Designing a minibinder for a sigma-70 region 2 domain

The target was the sigma-70 region 2 domain protein from Granulicella tundricola.

Target sequence: MSTAGVFAQSDAILFARVQAGDEKVMGLLYDLYSSVVYSIALAVVSSTDNAEDVLHETFMQLWREPTSFALRDGSLKASLATSTFRRAVQVRDKYQAAAFTASKNKEETL

Starting binder sequence: QRSERFLEFLEILLEFQRALRRLVRAFKKNGGSKKDLKKAFEKVLKKYSEKVAEKAPGLDLDFVDHILRRQVERILALFR

Predicted structure:
């Protein structure tokens, strides 16, 4: 049994329970991953208020539309991290258009 | 089926986090101590625990308390 296979099976079980509306599993996931989700969001948006909004919306989406998370790479943690990053970038781009291009400030095109 | 009480809990959790951050800003502005901030956090925690019990009845109280206290710890760390 590979280590990757064990993680994928555990996450699949937890994800299936989220899809079934299991509040305790949602709470477990929040306890396990909210700090990581917040940290990823904060690194992107650089605002505590915006980072908490990203955290909130990520878990709201997980609860309302769990199928939208698709277990990328077979890991729920990885799927949460990817969703968080994507959402944080959208938030950052909304209030600070230059954030995406910070290291590309010399780009002429829009 | 998506329980509305859990959605209500998540909304209250956001409000709670924002109330804690507001306290951090107020204490930094007014020169308050970390000890007093912790006491203020406990009062906010009690208020929001009661709000969860009222607006999202039936949730496991230990689960709610645990989640709220993790936010207390996370946000208190913002106060230097």
């Amino acid at each position: 049994m590979s280590t990757a296979g064990v993680f994928a099976q555990s996450d699949a079980i937890l994800f299936a329970r989220v899809q079934a509306g299991d509040e305790k599993v949602m709470g477990l996931l929040y306890d396990l991953y909210s700090s990581v989700v917040y940290s990823i969001a904060l690194a992107v948006v650089s605002s505590t208020d915006n980072a908490e909004d990203v955290l909130h919306e990520t878990f709201m989406q997980l609860w309302r539309e769990p199928t939208s998370f698709a277990l990328r790479d077979g890991s729920l943690k990885a799927s949460l991290a990817t969703s968080t990053f994507r959402r944080a970038v959208q938030v950052r781009d909304k209030y600070q258009a230059a954030a995406f291009t910070a290291s590309k400030n010399k780009e002429e095109t829009l | 089926q998506r329980s509305e009480r859990f959605l209500e809990f998540l909304e209250i959790l956001l409000e709670f986090q924002r109330a804690l951050r507001r306290l951090v800003r107020a204490f930094k502005k007014n020169g308050g101590s970390k000890k007093d901030l912790k006491k203020a956090f406990e009062k906010v925690l009690k208020k929001y625990s009661e709000k969860v019990a009222e607006k999202a009845p039936g949730l496991d109280l230990d689960f709610v308390d645990h989640i709220l206290r993790r936010q207390v710890e996370r946000i208190l760390a913002l106060f230097r």

All structures and binding outcomes here were predicted by computation, and none was measured.

After the edits R21Y, F63L and I67A, the binder was predicted to hold the target more loosely than did the parent sequence, meaning the best design so far. Binder R21 had formed a salt bridge with target E52, whereas tyrosine lay against target Y38. Binder L63 still reached target G27, but A67 lost the isoleucine's contacts with target Y30 and D31. Either loss could have mattered, and the edits were dropped.

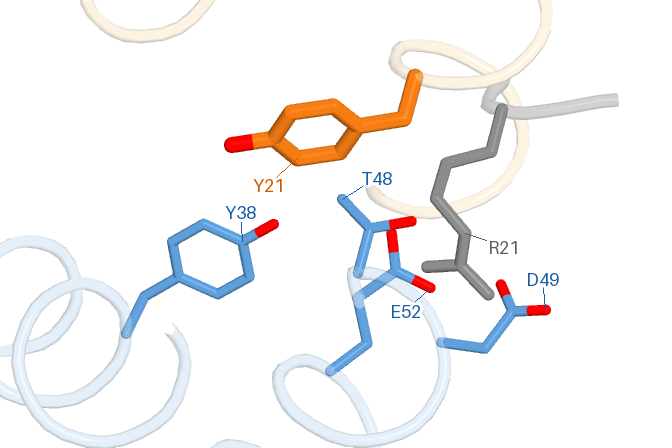
R21Y near target Y38, D49 and E52, with the old side chain in gray, the new one in orange and target residues in blue. Throughout, dashed lines are the polar contacts of just the one model drawn; the text follows the consensus of the predictions, so the two can differ.

The S3D, F6L and L59S mutant, modelled with the target, appeared to be a far weaker binder and was discarded. Binder S3 had hydrogen-bonded to target E23, F6 had nestled among target E23, M26 and W63, and L59 had only grazed E23. The mutant could not be placed reliably, so its contacts were unknown. An aspartate beside a glutamate and the loss of an aromatic ring were both plausible causes.

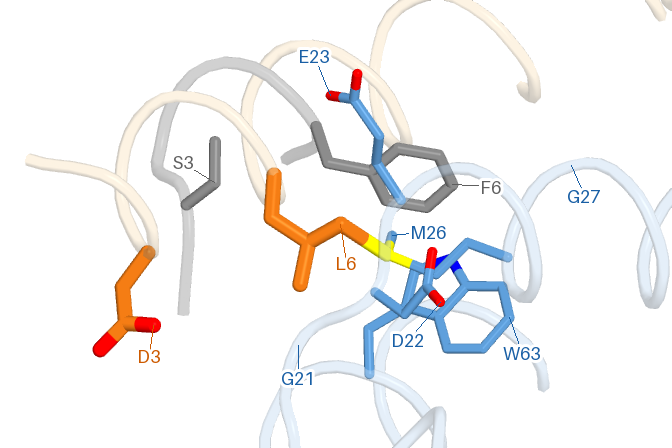
F6L and S3D near target E23, M26 and W63.

The L10S mutant was predicted to associate far less readily than the parent sequence and was rejected. Binder L10 had rested against target F59 and M60, with a backbone hydrogen bond to target H56. Serine gave no dependable bound arrangement. Because this edit came alone, it suggested that a small polar side chain could not replace leucine on this hydrophobic patch.

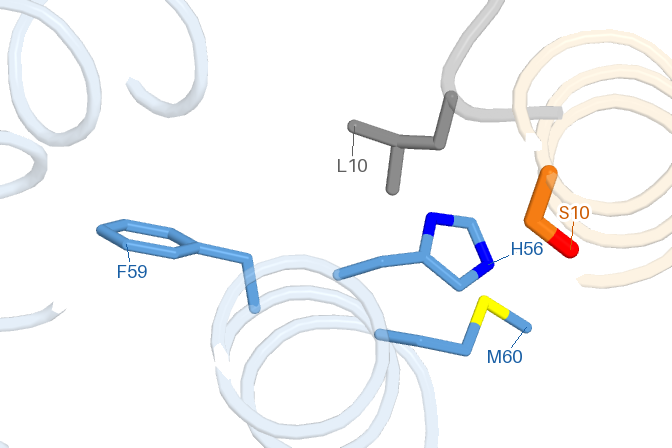
L10S near target H56, F59 and M60.

With R18K, predicted engagement of the target persisted about unchanged. Lysine preserved the arginine's salt bridge to target D53 and also touched target E52, while binder R21 gained contact with target Y38. Either positive side chain seemed to suit this acidic surface, and the parent sequence kept R18.

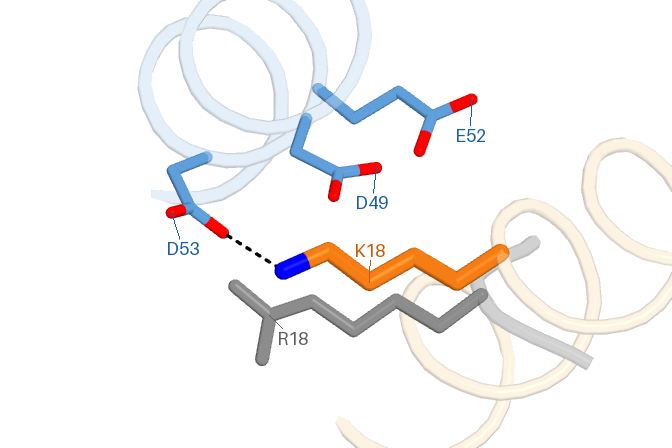
R18K near target D49, E52 and D53.

The thing to know about L13K, R18K and I67R was that together they greatly weakened the predicted interaction. Binder L13 had covered target Y30, but K13 lay against target H56. Binder R67 touched target G27 and Y30 in place of Y30 and D31, and K18 had no lasting partner. Since R18K alone had been tolerated, the charges replacing hydrophobic residues around Y30 were the likelier problem. None of the edits was kept.

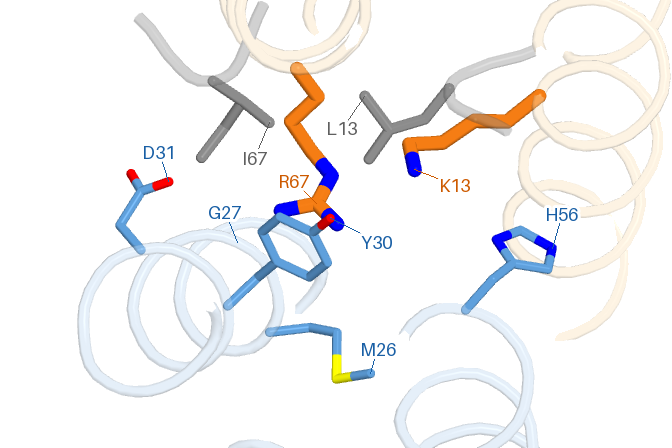
I67R and L13K near target G27, Y30, D31 and H56.

When E11Y, L14E and R74G were introduced into the parent sequence, predicted binding declined steeply, and the mutant was set aside. Binder E11 had hydrogen-bonded to target H56, L14 had leaned on target E52 and H56, and R74 had hydrogen-bonded to target S34 and S35. No trustworthy complex emerged for comparison. The new E14 may have been repelled by target E52 and D53, although its effect was not isolated.

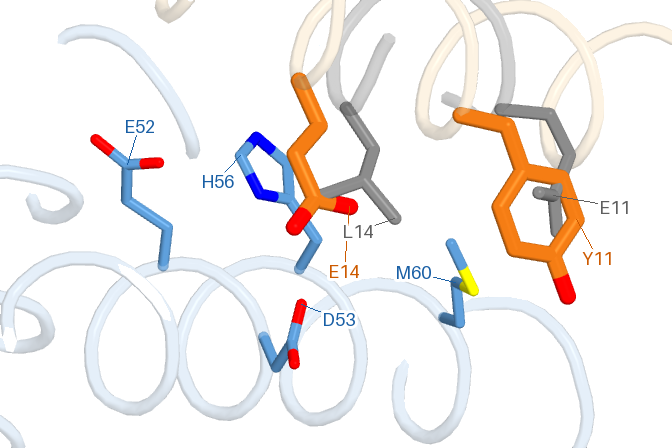
L14E and E11Y near target E52, D53, H56 and M60.

After R2N, the binder was expected to grip the target more loosely than the parent sequence did. Binder R2 had hydrogen-bonded to the backbone of target V18, Q19 and W63 and stretched along Q19, W63, R64 and P66. Asparagine still found backbone partners in target V18, G21 and W63, but rested only against W63. The arginine's longer reach probably helped, and it stayed.

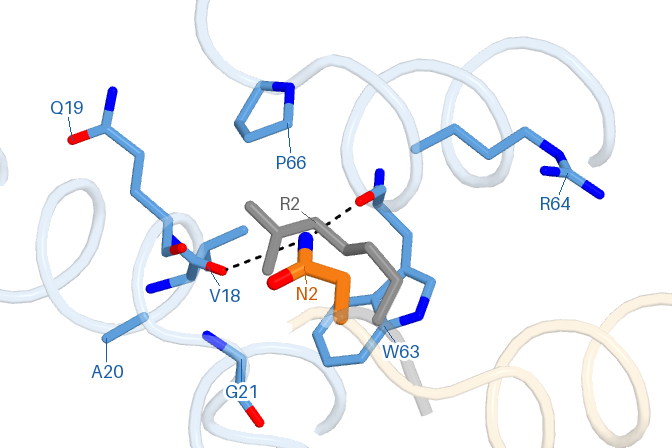
R2N near target V18, Q19, G21 and W63.

In the modelled complex, the L10Y, R70Y and R74L mutant seemed a much weaker binder and went no further. It replaced the leucine on target F59 and M60, the arginine bridging to target D31 and the arginine bonded to target S34 and S35. Its placement was too uncertain to reveal new contacts. Tyrosine may have been too bulky at binder position 10, but the loss of both arginines offered another explanation.

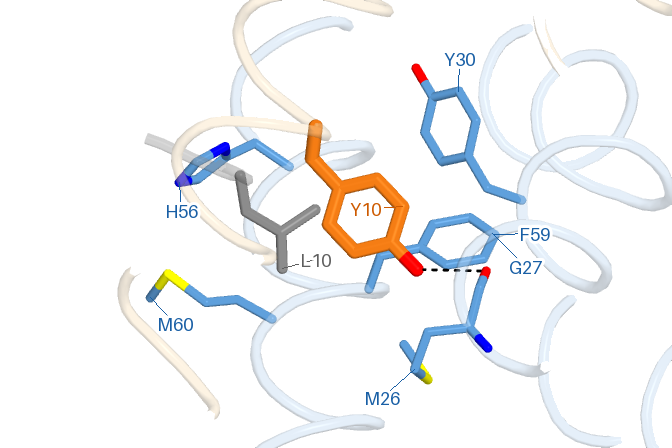
L10Y near target M26, Y30, H56, F59 and M60.

The E11T, L13A and I67T mutant was computed to associate less readily than the parent sequence and was not retained. Binder T11 lost the hydrogen bond to target H56, A13 scarcely reached target Y30, and T67 kept Y30 but let go of target D31. Binder R74 also lost its bond to target S34. The smaller side chains apparently covered the target less well, though no one edit could be blamed.

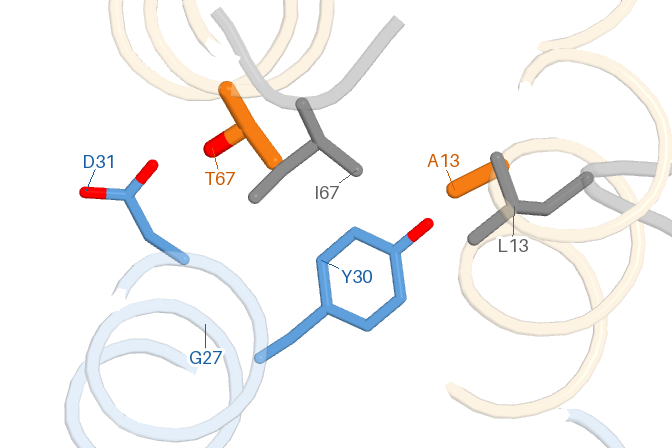
I67T and L13A near target G27, Y30 and D31.

With R2Y, predicted engagement of the target waned. Tyrosine lay against target W63 but reproduced neither the arginine's backbone hydrogen bonds nor its wider contacts. Read alongside R2N, this suggested that the position benefited from length and hydrogen-bond donors together. The parent sequence again kept R2.

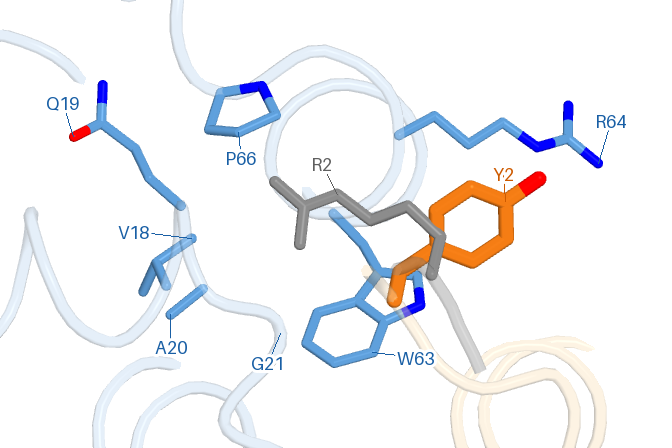
R2Y near target V18, Q19, W63 and R64.

Together, Q1E, R2I and R18Q severely weakened the modelled interaction and were rejected. Binder Q1 had made no persistent contact, but isoleucine could not donate the side-chain hydrogen bonds of R2, and glutamine lacked the charge that had paired R18 with target D53. These explanations remained inferences, because the mutant had no reliable position on the target.

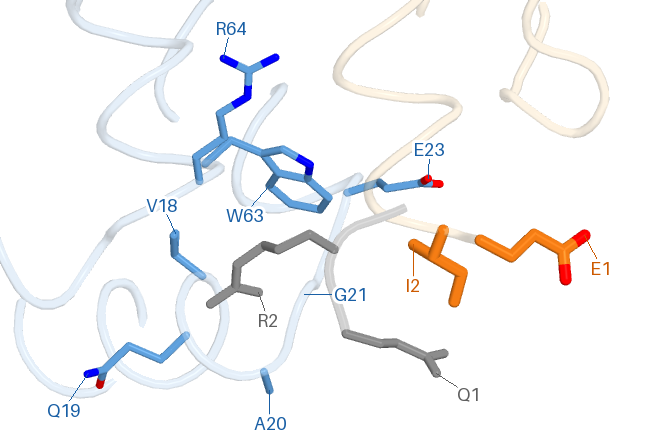
R2I and Q1E, laid onto the earlier design's pose, near target V18, Q19, E23 and W63.

When R18Y was introduced into the parent sequence, predicted binding declined. Tyrosine still reached target D53, but through a hydrogen bond in place of a salt bridge. Since lysine had been tolerated here, positive charge appeared to be the useful property, and R18 was retained.

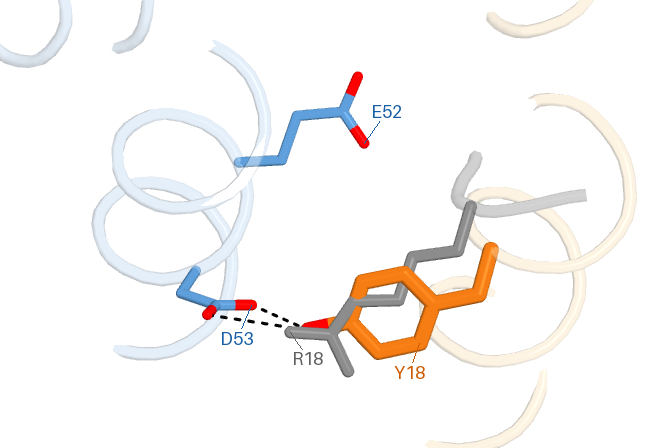
R18Y near target E52 and D53.

After R2N, Q71R and R74Q, the binder was predicted to hold on more loosely than the parent sequence. Binder N2 again covered less of the target than arginine had. Binder R71 settled against target Y30, which glutamine had only brushed, while Q74 kept a hydrogen bond to target S35 but not S34. R2N had been unfavorable by itself, so the result said little about its companions. All three were dropped.

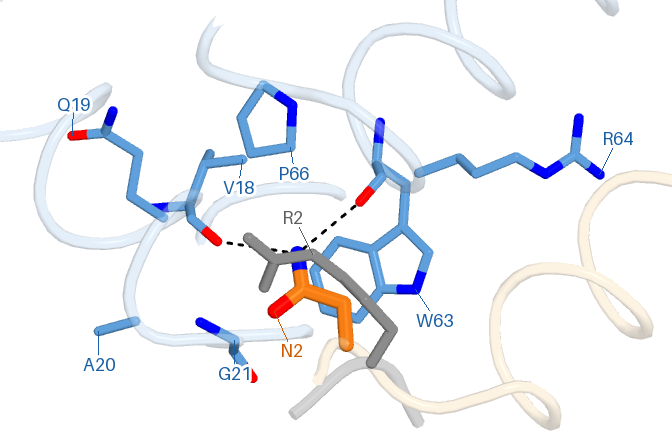
R2N near target V18, G21, W63 and R64.

The L7A mutant, modelled with the target, appeared to be a stronger binder and became the parent sequence. Binder L7 had touched target M60, W63 and R64, whereas alanine touched only M60. Binder E11 gained contact with M60, and R74 lost its bond to target S34. These contacts did not readily explain the gain, although a smaller side chain may have let the helix sit more comfortably.

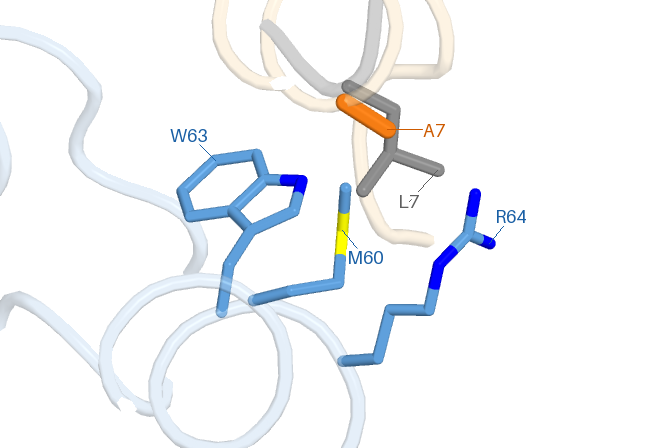
L7A near target M60, W63 and R64.

The D60E mutant was predicted to associate about as readily as the new parent sequence. Binder D60, in a loop, had formed a salt bridge with target K24, which glutamate only skimmed. That bridge seemingly contributed little, and the mutant was not adopted.

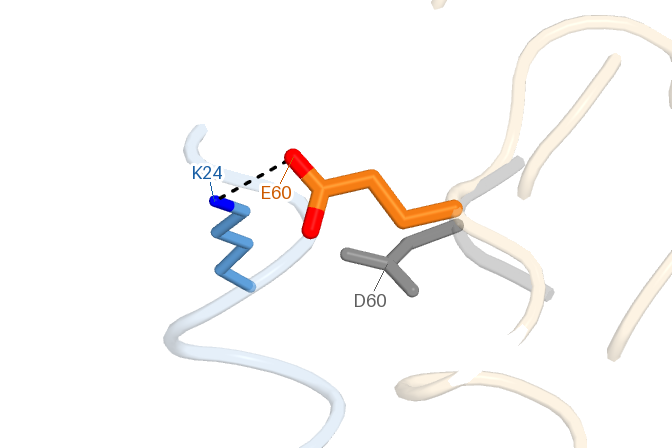
D60E near target K24.

With L14Y, Q17N and D60E, predicted engagement of the target intensified, and all three edits joined L7A in the parent sequence. Binder L14 had lain against target E52 and H56. Tyrosine kept H56 and hydrogen-bonded to target D53, a pairing suited to a ring with a polar tip. Binder N17 hydrogen-bonded to target E52 where glutamine had bonded to Y30, and E60 this time preserved the bridge to target K24. Since D60E alone had been neutral, the gain probably involved position 14, position 17 or both.

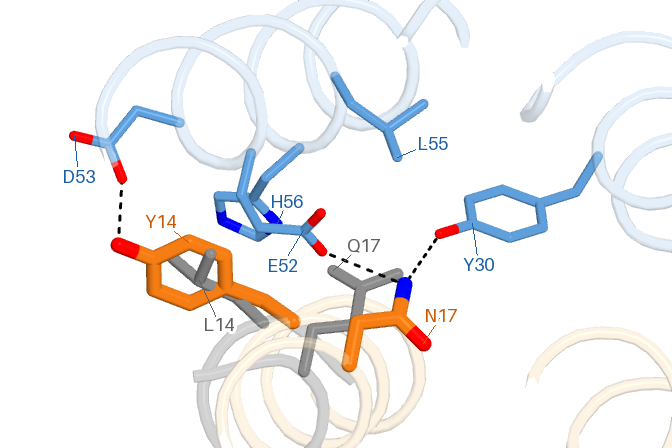
L14Y and Q17N near target Y30, E52, D53 and H56.

The thing to know about H66Q, I67L and Q71K was that they left the predicted interaction much as it was. Binder Q66 lost the histidine's bond to target D31, and K71 gave up target Y30, while L67 kept Y30 and added target G27. Elsewhere, binder R74 gained a salt bridge to D31, and L10 gained contact with target F59. Gains and losses may have cancelled, and the parent sequence stayed as it was.

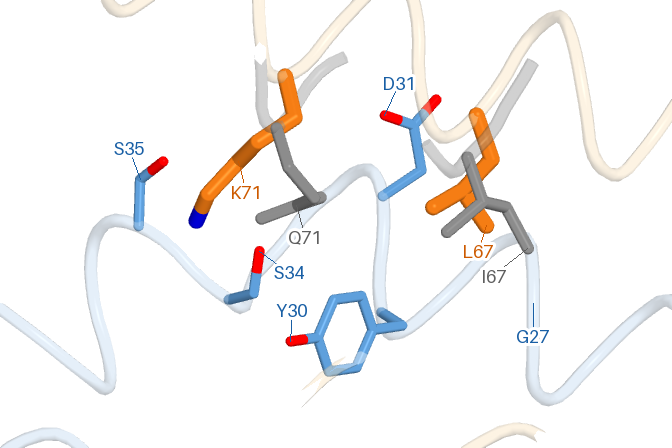
I67L and Q71K near target G27, Y30, D31 and S34.

When E11D, Q71R and L78E were introduced into the parent sequence, predicted binding improved, and the edits were kept. Binder D11 retained the hydrogen bond to target H56 while giving up the glutamate's broader contact with H56 and M60. Binder R71 stayed against target Y30 and added hydrogen bonds to target S34 and S35, while E78 merely grazed target Y38. Binder L10 also gained target F59 and W63, and R21 bonded to Y38. The long, hydrogen-bonding R71 was a plausible contributor, but it was never tried alone and had earlier appeared in an unfavorable mutant.

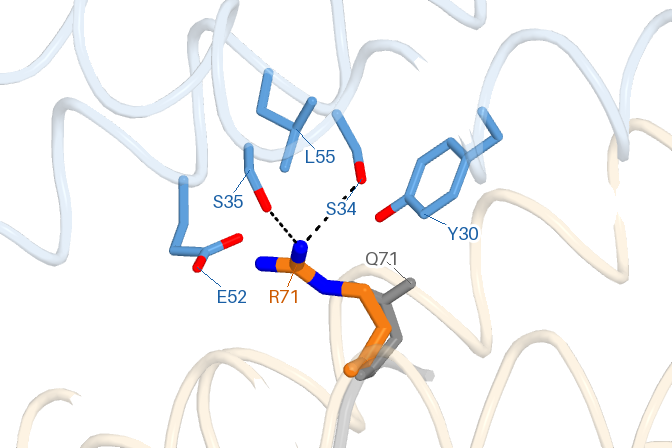
Q71R near target Y30, S34 and S35.

This last mutant was the best design overall, carrying L7A, E11D, L14Y, Q17N, D60E, Q71R and L78E. It was predicted to bind far better than the starting binder, and its interface was modelled with confidence.

Final binder sequence: QRSERFAEFLDILYEFNRALRRLVRAFKKNGGSKKDLKKAFEKVLKKYSEKVAEKAPGLELDFVDHILRRRVERILAEFR

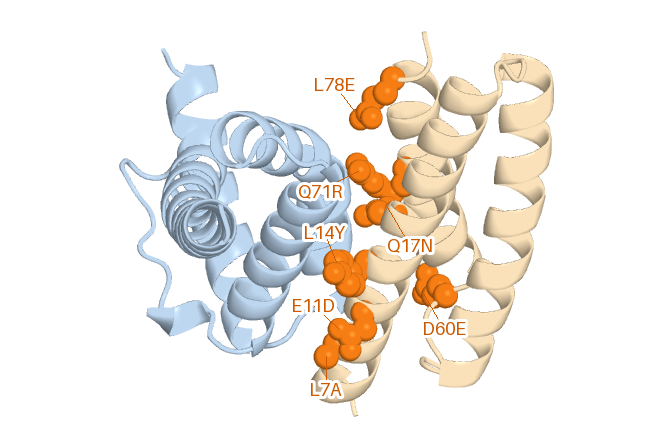
The whole final complex, with the target in pale blue, the binder in pale orange and side chains that differ from the start as orange spheres.

Overall, the predictions favored a hydrophobic center on the binder's first helix, with F6 and L10 against the patch formed by target M26, F59, M60 and W63, a small alanine at position 7, and L13 over target Y30. Further along that helix they favored polar partners: binder D11 for target H56, Y14 and N17 for target D53 and E52, and positive side chains at positions 18 and 21 facing the same acidic stretch. On the third helix, the best design paired binder R70 with target D31 and R71 with target Y30, S34 and S35, and kept a sizeable hydrophobic residue at position 67.

The evidence was clearest at binder positions 2, 7, 10 and 18, where single edits changed the outcome. Arginine was preferred at position 2, although it was no longer among the final design's contacts. The predictions argued against serine at position 10 and against removing the positive charge at position 18. More tentatively, since those edits came in groups, they disfavored shrinking F6, placing charged or small residues at positions 13 and 67, and putting acidic residues at positions 3 and 14 beside the target's own acidic side chains.